Student: The target is a polyketide cyclase/dehydrase from Corynebacterium, or possibly one domain of it, and the binder is an 80-residue minibinder.

Target sequence: MSFKTENSAAVTIHAGERAILGVVTDLERLPSWNPAFSFVSPPRADGSHALTVQKVLNGTIVAAASETSTGHVVDFEIDIPGLREHSSFLLESQLDGTTRVTHRIRQAGTLSAVIGQREAALVPGKRLARLARFLETES

Starting binder: DLFELFRELLARYRRAVREGGDPDAIFFMRMLLKKMAKVLRAAGVEDPALDDVLAEFADDAPYFEIPDFDPEEFAEYRRQ

Structure prediction before any mutation:
Amino acid sequence: MSFKTENSAAVTIHAGERAILGVVTDLERLPSWNPAFSFVSPPRADGSHALTVQKVLNGTIVAAASETSTGHVVDFEIDIPGLREHSSFLLESQLDGTTRVTHRIRQAGTLSAVIGQREAALVPGKRLARLARFLETES
Amino acid sequence: DLFELFRELLARYRRAVREGGDPDAIFFMRMLLKKMAKVLRAAGVEDPALDDVLAEFADDAPYFEIPDFDPEEFAEYRRQ
Repeated sequence: MSFKTENSAAVTIHAGERAILGVVTDLERLPSWNPAFSFVSPPRADGSHALTVQKVLNGTIVAAASETSTGHVVDFEIDIPGLREHSSFLLESQLDGTTRVTHRIRQAGTLSAVIGQREAALVPGKRLARLARFLETES
Repeated sequence: DLFELFRELLARYRRAVREGGDPDAIFFMRMLLKKMAKVLRAAGVEDPALDDVLAEFADDAPYFEIPDFDPEEFAEYRRQ
């Protein structure tokens, strides 16, 4: 049984685009702001990182940043048993020095059915809130 | 295959309980197994391991959803 979900949210973070880019691309720091991830390894030779979800589910994460016409996007590929995630953060600087951040998550696999659509729909907003808290309290 | 993942996780859970593994990991495995068993049963899968899991984890304690588990929220909940 395999399900696919796609969900998104957006928030304005009171931090500059470069600071946010630095946090979201630093995968070893991911557990510091998102407690769903308990461990992320240093990068391997191929650029991937080992990761652990909730101390139990082991897998991999890869990130890639690129420029867009309006700012930057950071794309992630996460692969754990029963779940593949493709997700992104779109960063758009505002004139007042804040950054509009849009987070989109696409998930597929047998664990997508176990998660359910209602809970999956809440995840982008929760991740953005954690990211915003980290960036706004770190300064 | 969700049933194969369920069986692998169940074996890992039983080993962790027997050997005194990390209690946060054990609790996460319980919650995941319970939800997997409910989904598998609803899909028509019949196996004694599903019945065992649903009976053993019939405890009324609410559980957190898998991708968004927050250790602080979870710790507060367990103290109730």

What does the site look like?

Tutor: The target offers hydrophobic surface at V56, L57, L111 and V114, along with polar Q54 and charged K55, E119, K126 and R130. The structures and binding effects here, however plausible, are computed and not measured. Each step is compared with the template, the best design so far, and its mutations carry forward only if it ranks better.

Student: Step 1 is D1P+D22L+E65I. Binder D1 grazes target T110, D22 forms a salt bridge with target K55, and E65 rests against target E119. What happens?

Tutor: It ranks worse. P1 and I65 make little contact, and although L22 still touches target K55, the salt bridges from binder positions 22 and 24 both disappear. Losing that charge pairing may be the cost.

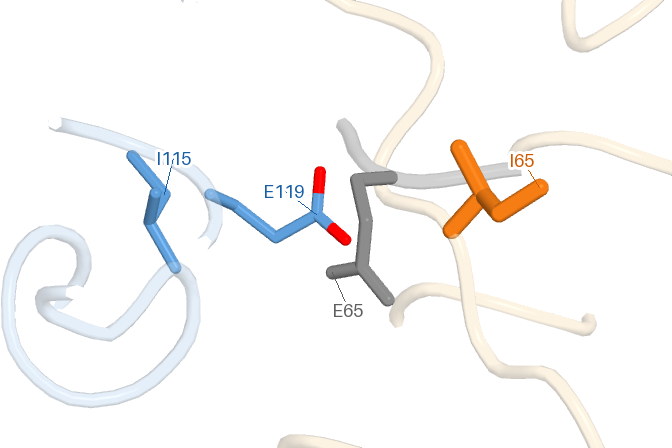
E65I near target I115 and E119, with the old side chain gray, the new one orange and target residues blue. Each close-up shows one of several predicted models, with close polar atoms joined by dashes; a bond that most other predictions lack is treated as absent in the text.

Student: Step 2 is L5A+F28M+A43P+I66T. L5 sits against target P81 and L111, and F28 covers target Q54, V56 and L57. A43 has no steady contact, and I66 brushes target Q54.

Tutor: By the model, this is far less likely to bind. No reliable pose emerges, so contacts cannot explain it. Trimming hydrophobic side chains or putting proline in helix 2 could contribute.

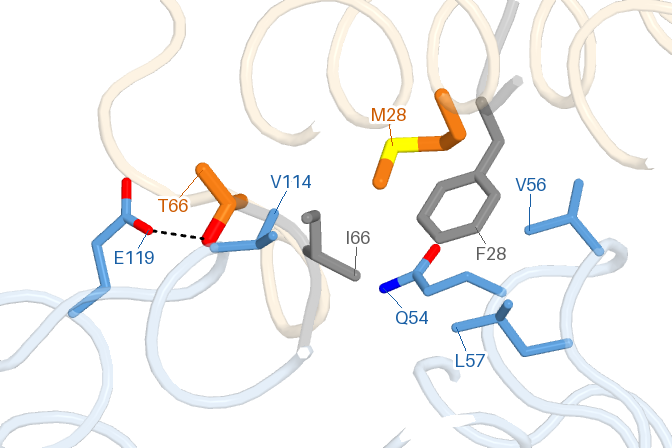
F28M and I66T with target Q54, V56, L57, V114 and E119.

Student: What about step 3, R12I+L32M? R12, in helix 1, hydrogen-bonds to the backbone of target V56, while L32, in helix 2, touches target L57.

Tutor: Predicted binding is far weaker. The binder cannot be placed with confidence, and the effects of the two mutations cannot be separated.

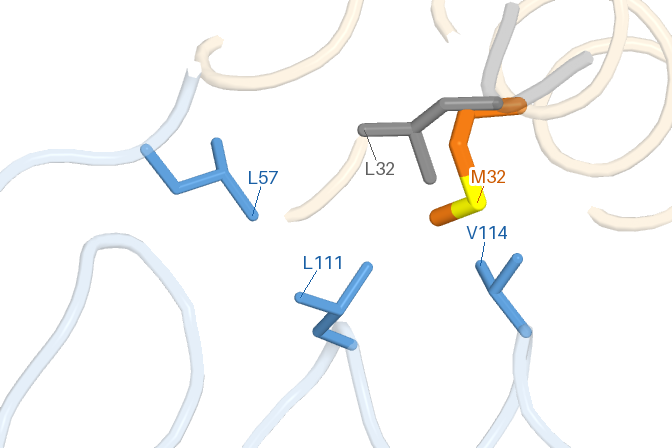
L32M with target L57, L111 and V114.

Student: Step 4, F28R+M36I, changes helix 2, where F28 spans target Q54, V56 and L57 and M36 meets target V114.

Tutor: This is expected to be a weaker binder. I36 keeps its partner, but R28 holds only target Q54, with a hydrogen bond, and the pose shifts. A charged side chain probably covers the hydrophobic patch poorly.

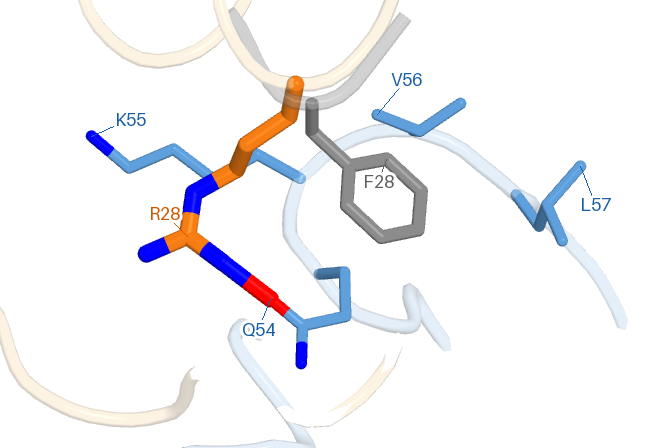
F28R with target Q54, K55, V56 and L57.

Student: Step 5 is L9I+D24F+E65Q+F69Y. L9 grazes target V56, D24 pairs with target K55, E65 meets target E119, and the backbone of F69 hydrogen-bonds to target Q54.

Tutor: The set is predicted to be neutral. I9 and Q65 make only light contact, and Y69 keeps the backbone bond. F24 lies against target Q54 and K55, perhaps making up for its lost salt bridge.

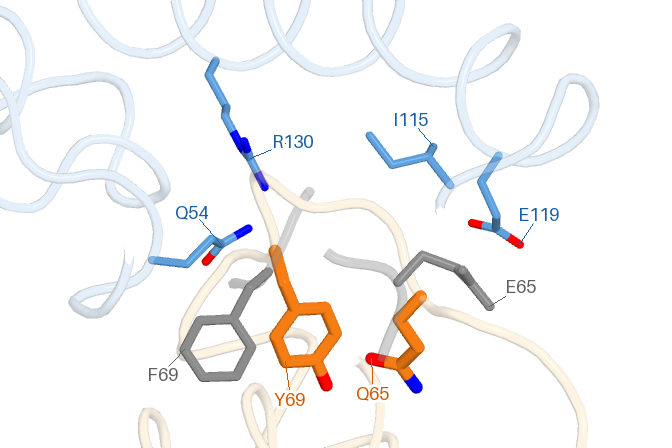
F69Y and E65Q with target Q54, I115, E119 and R130.

Student: And step 6, L5A+E65V? L5 contacts target P81 and L111, and E65 contacts target E119.

Tutor: It ranks about the same. A5 loses its contacts, while V65 touches target E119 and L122. Either the leucine is dispensable here or the valine compensates.

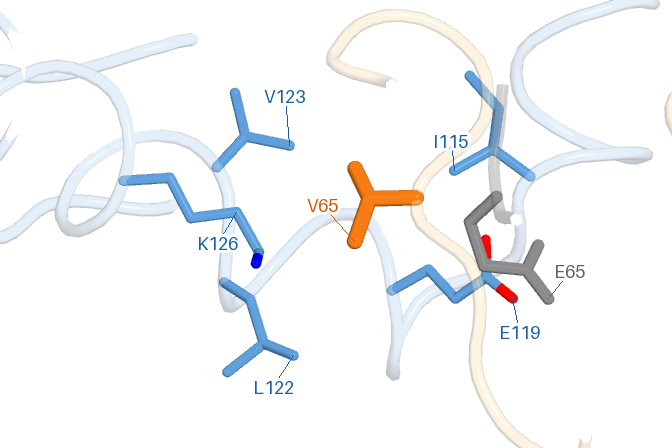
E65V with target I115, E119, L122, V123 and K126.

Student: Step 7 is L2Y+L5H+L32S+M36L. Between them, these helical residues cover target L57, P81, T110, L111 and V114.

Tutor: It ranks far worse, with no dependable pose to inspect. Polar histidine and serine may disrupt the binder's hydrophobic face, though no mutation is isolated.

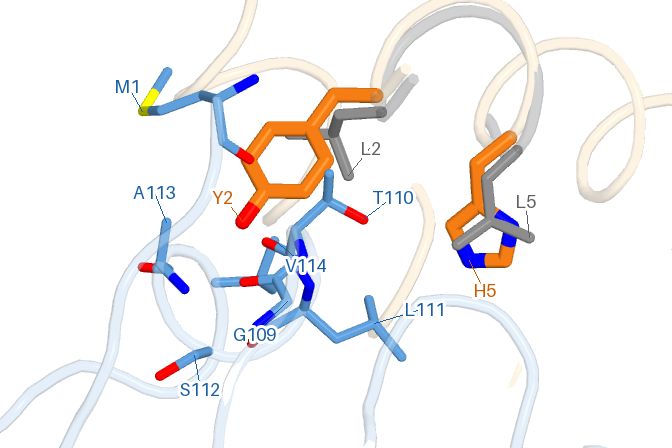
L2Y and L5H, laid onto the template's pose, near target M1, T110, L111 and V114.

Student: Step 8 makes two loop mutations, D59G+E65D. D59 has no steady partner, and E65 leans on target E119.

Tutor: Predicted binding is essentially unchanged. G59 remains without a partner, and D65 forms a salt bridge with target K126. Position 65 seems tolerant, and a new bridge does not guarantee a gain.

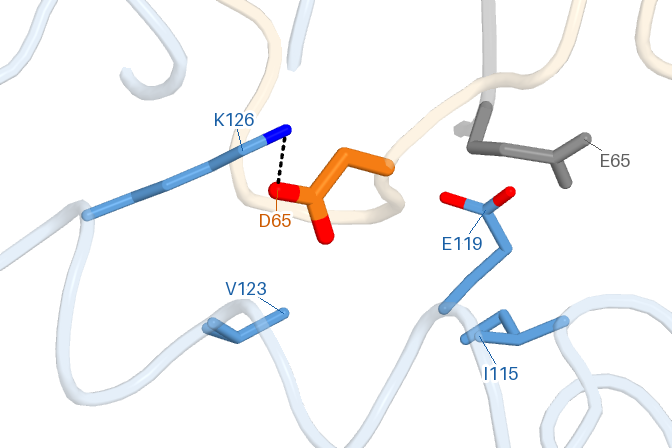
E65D with target I115, E119, V123 and K126.

Student: Step 9 is M29L+P67D+D68L+E72S. M29 touches target V56, and P67 grazes target A36 and I115. D68 holds target R130 by a salt bridge and a backbone hydrogen bond, while E72 has no steady contact.

Tutor: Together they are predicted to be beneficial, and this becomes the template. L29 stays on target V56, L68 gives up target R130, and S72 has no partner. Binder D67, though close to target E119, bridges to target K126, as does binder D70. Binder F69 now lies on target V53 and I115. A better-seated loop is a plausible reason, but the credit is shared.

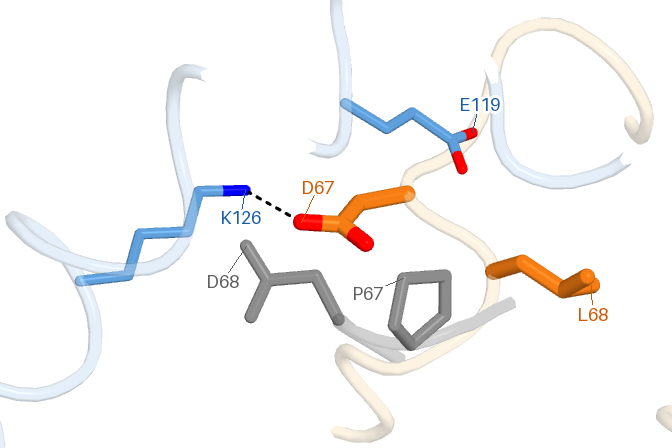
D68L and P67D near target E119 and K126, with the old binder laid onto the new pose.

Student: Step 10 is L9N+F28Y+D67H+F74L. L9 touches target L57, F28 covers target Q54, V56 and L57, D67 pairs with target K126, and F74 brushes target Q54.

Tutor: The model finds this less likely to bind. The pose shifts, N9 and L74 make little contact, and Y28 keeps only target Q54. H67 reaches target V123 and R130, but binder positions 67 and 70 lose their bridges to target K126. Lost packing and charge pairing probably both matter.

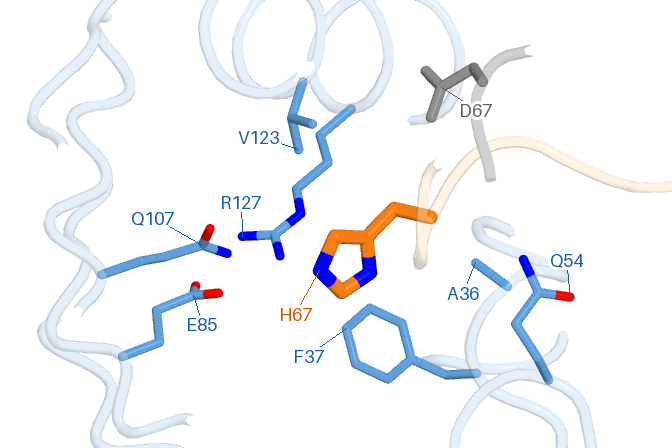
D67H near target A36, Q54, V123 and R127, with the old binder laid onto the new pose.

Student: How does step 11, F28Q+L29I, fare? Both residues touch target V56, and F28 also reaches target Q54 and L57.

Tutor: Predicted binding is weaker. I29 keeps its contact, but Q28 only skims the patch, and binder F69 leaves target V53 and I115. Losing the ring at position 28 is the likelier cause.

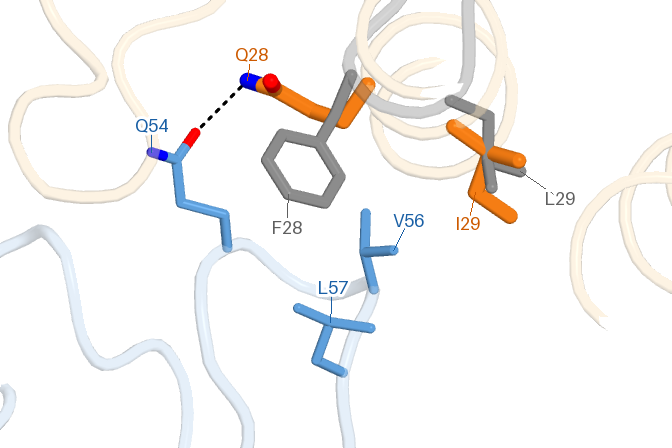
F28Q and L29I with target Q54, V56 and L57.

Student: Step 12 is R12I+L32M+V39E+E73P. R12 bonds to the backbone of target V56, L32 grazes target L111 and V114, V39 touches target V114, and E73 pairs with target K126.

Tutor: The combination is predicted to be deleterious. M32 fits more closely against its partners, but I12 and P73 lose theirs, and E39 only brushes target A113. Those losses apparently outweigh the added packing.

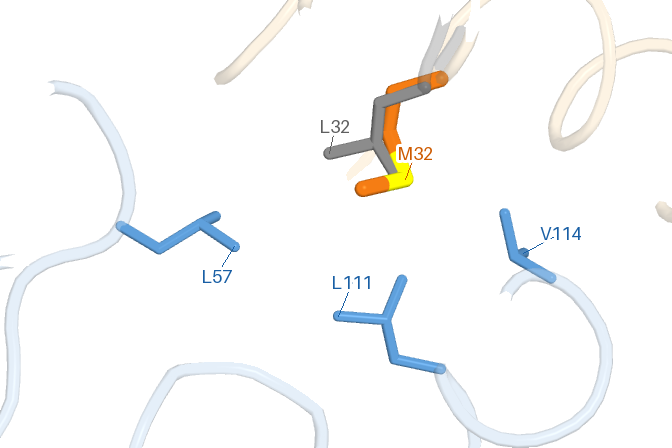
L32M beside target L57, L111 and V114.

Student: Step 13, F28S+F69R, replaces two rings. F28 lies on target Q54, V56 and L57, and F69 on target V53, L57 and I115.

Tutor: It ranks worse. In a shifted pose, S28 bonds to the backbone of target Q54 and touches target V56, while R69 hardly reaches target R130. Binder D70 loses its salt bridges. Polar side chains seem poor substitutes on this nonpolar surface.

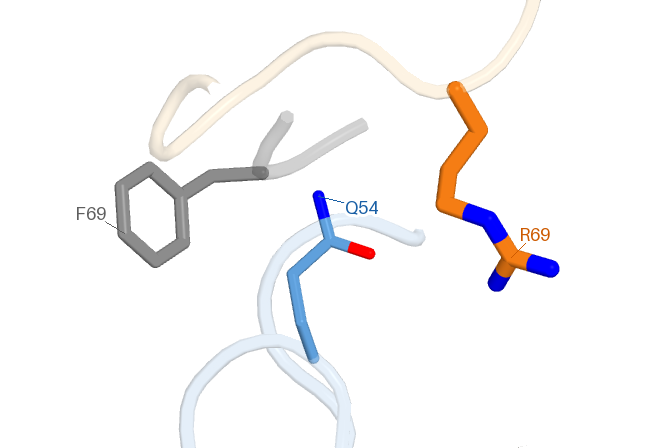
F69R near target Q54, with the old binder laid onto the new pose.

Student: Step 14 is L5A+F28W. L5 still meets target P81 and L111, and F28 meets target Q54, V56 and L57.

Tutor: A far weaker binder is expected. A5 loses its contacts, while W28 keeps the same partners. Since L5A was tolerated in step 6, tryptophan's bulk may be at fault, or L5 may matter more in this setting. The contacts do not settle it.

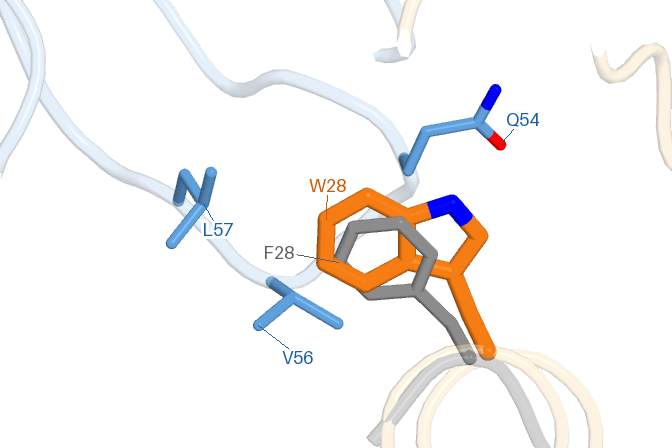
F28W with target Q54, V56 and L57.

Student: Step 15 is R12M+F64D. R12 lies against target V56 and bonds to its backbone, and loop residue F64 has no steady target contact.

Tutor: This is more likely to bind, by the model, and becomes the template. M12 only grazes target V56, and D64 has no partner, so their own contacts do not explain the gain. It may be indirect, since binder L68 now meets target I115 and binder F69 meets target A36.

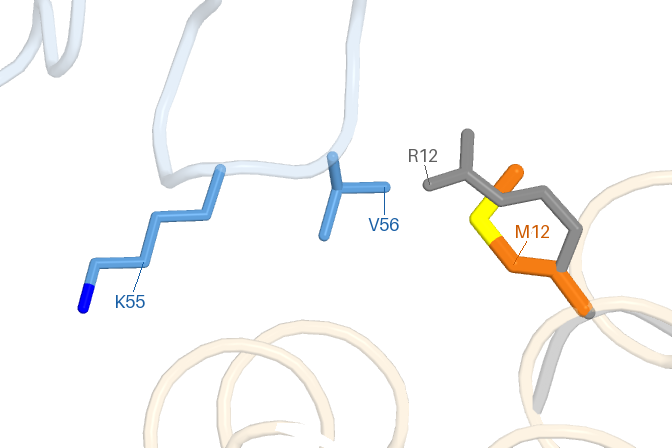
R12M with target K55 and V56.

Student: In step 16, M12R+S72E, the old contacts are light: M12 with target V56, and S72 with target R130.

Tutor: Predicted binding is weaker. R12 regains its hydrogen bond and E72 pairs with target R133, but the loop contacts gained in step 15 vanish. That packing may be worth more than the added polar contacts.

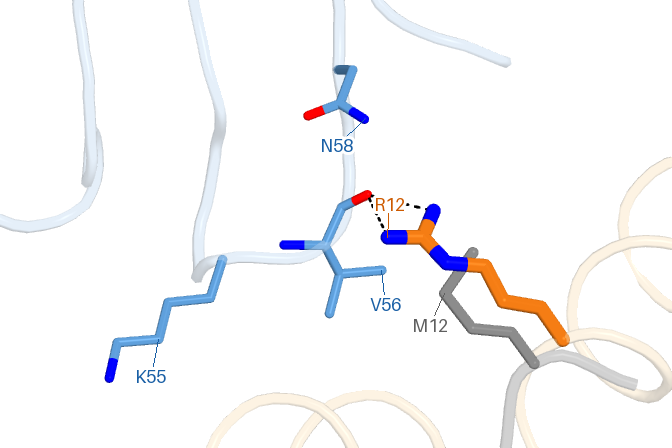
M12R with target K55, V56 and N58.

Student: Step 17 is D22R+E73K. D22 forms a salt bridge with target K55, and E73 with target K126.

Tutor: It is predicted to be strongly deleterious. Both bridges go, R22 sits beside the like charge of target K55, and K73 has no steady contact. These target lysines appear to favor acidic partners.

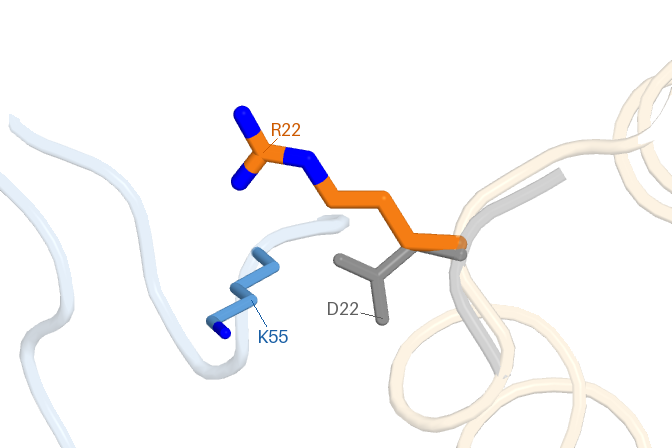
D22R with target K55.

Student: Step 18 is M12L+K35R+P62E+I66D. M12 grazes target V56, binder K35 bonds to the backbone of target V114, P62 has no partner, and I66 brushes target E119.

Tutor: The ranking hardly moves, so the template stays. R35 trades the hydrogen bond for a salt bridge with target E119, perhaps an even exchange. The other new side chains make little or no contact.

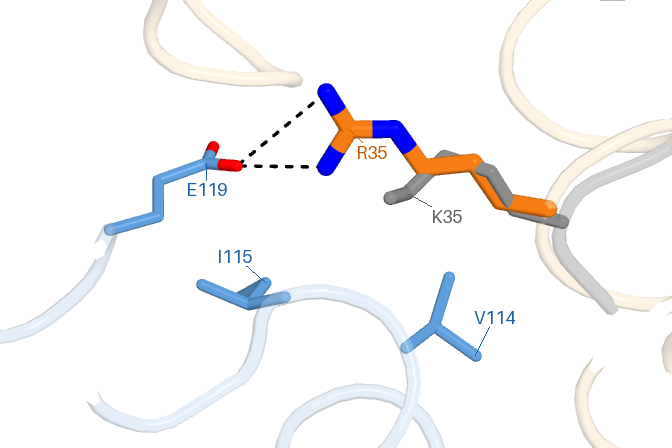
K35R with target V114, I115 and E119.

Student: Step 19 is D1S+S72E+F74I. The old residues lightly touch target T110, R130 and Q54, respectively.

Tutor: This is expected to be a stronger binder, and it becomes the template. S1 and I74 keep their light contacts, while E72, in helix 4, rests on target P35 and bridges to target R130. That pairing may help, but it is not isolated. S72E also appeared in step 16, where it found a different arginine, so context seems to matter.

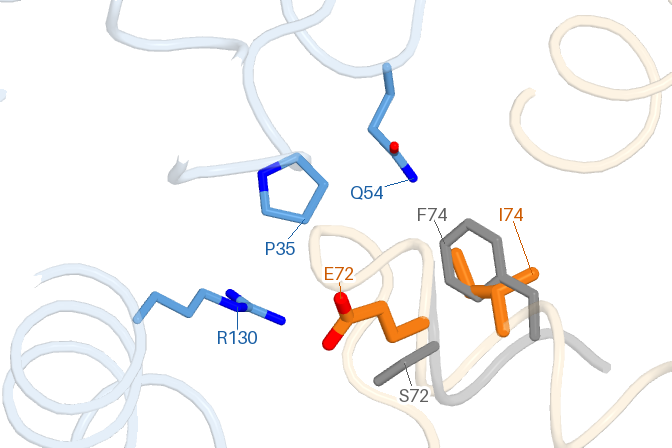
S72E and F74I with target P35, Q54 and R130.

Student: Which design is best overall?

Tutor: The one from step 19, which ranks far better than the start and has a confidently predicted interface. It carries D1S+R12M+M29L+F64D+P67D+D68L+F74I, with position 72 back to its starting glutamate.

Final binder: SLFELFRELLAMYRRAVREGGDPDAIFFLRMLLKKMAKVLRAAGVEDPALDDVLAEFADDAPYDEIDLFDPEEIAEYRRQ

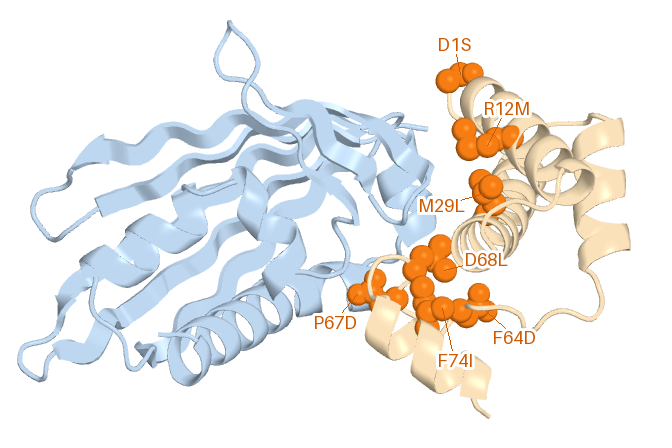
The final complex, with the target pale blue, the binder pale orange and side chains that differ from the start as orange spheres.

Student: What does this target want from a binder?

Tutor: The predictions favor a hydrophobic center with acidic edges. Binder F28 covers target Q54, V56 and L57, and binder F69 covers target V53, L57 and I115. Nonpolar side chains at binder positions 2, 5, 29, 36 and 39 extend that face over target V56, P81, L111 and V114. At the edges, binder D22 and D24 pair with target K55, while binder D67, D70, E72 and E73 engage target K126 and R130.

The predictions argue against reversing those charges, making the hydrophobic face polar, or replacing F28: every variant without it ranks worse, though each carries other mutations too. Binder position 65 looks tolerant, and position 12 accepts methionine or leucine. An extra hydrogen bond or salt bridge is not favored when it costs the central packing.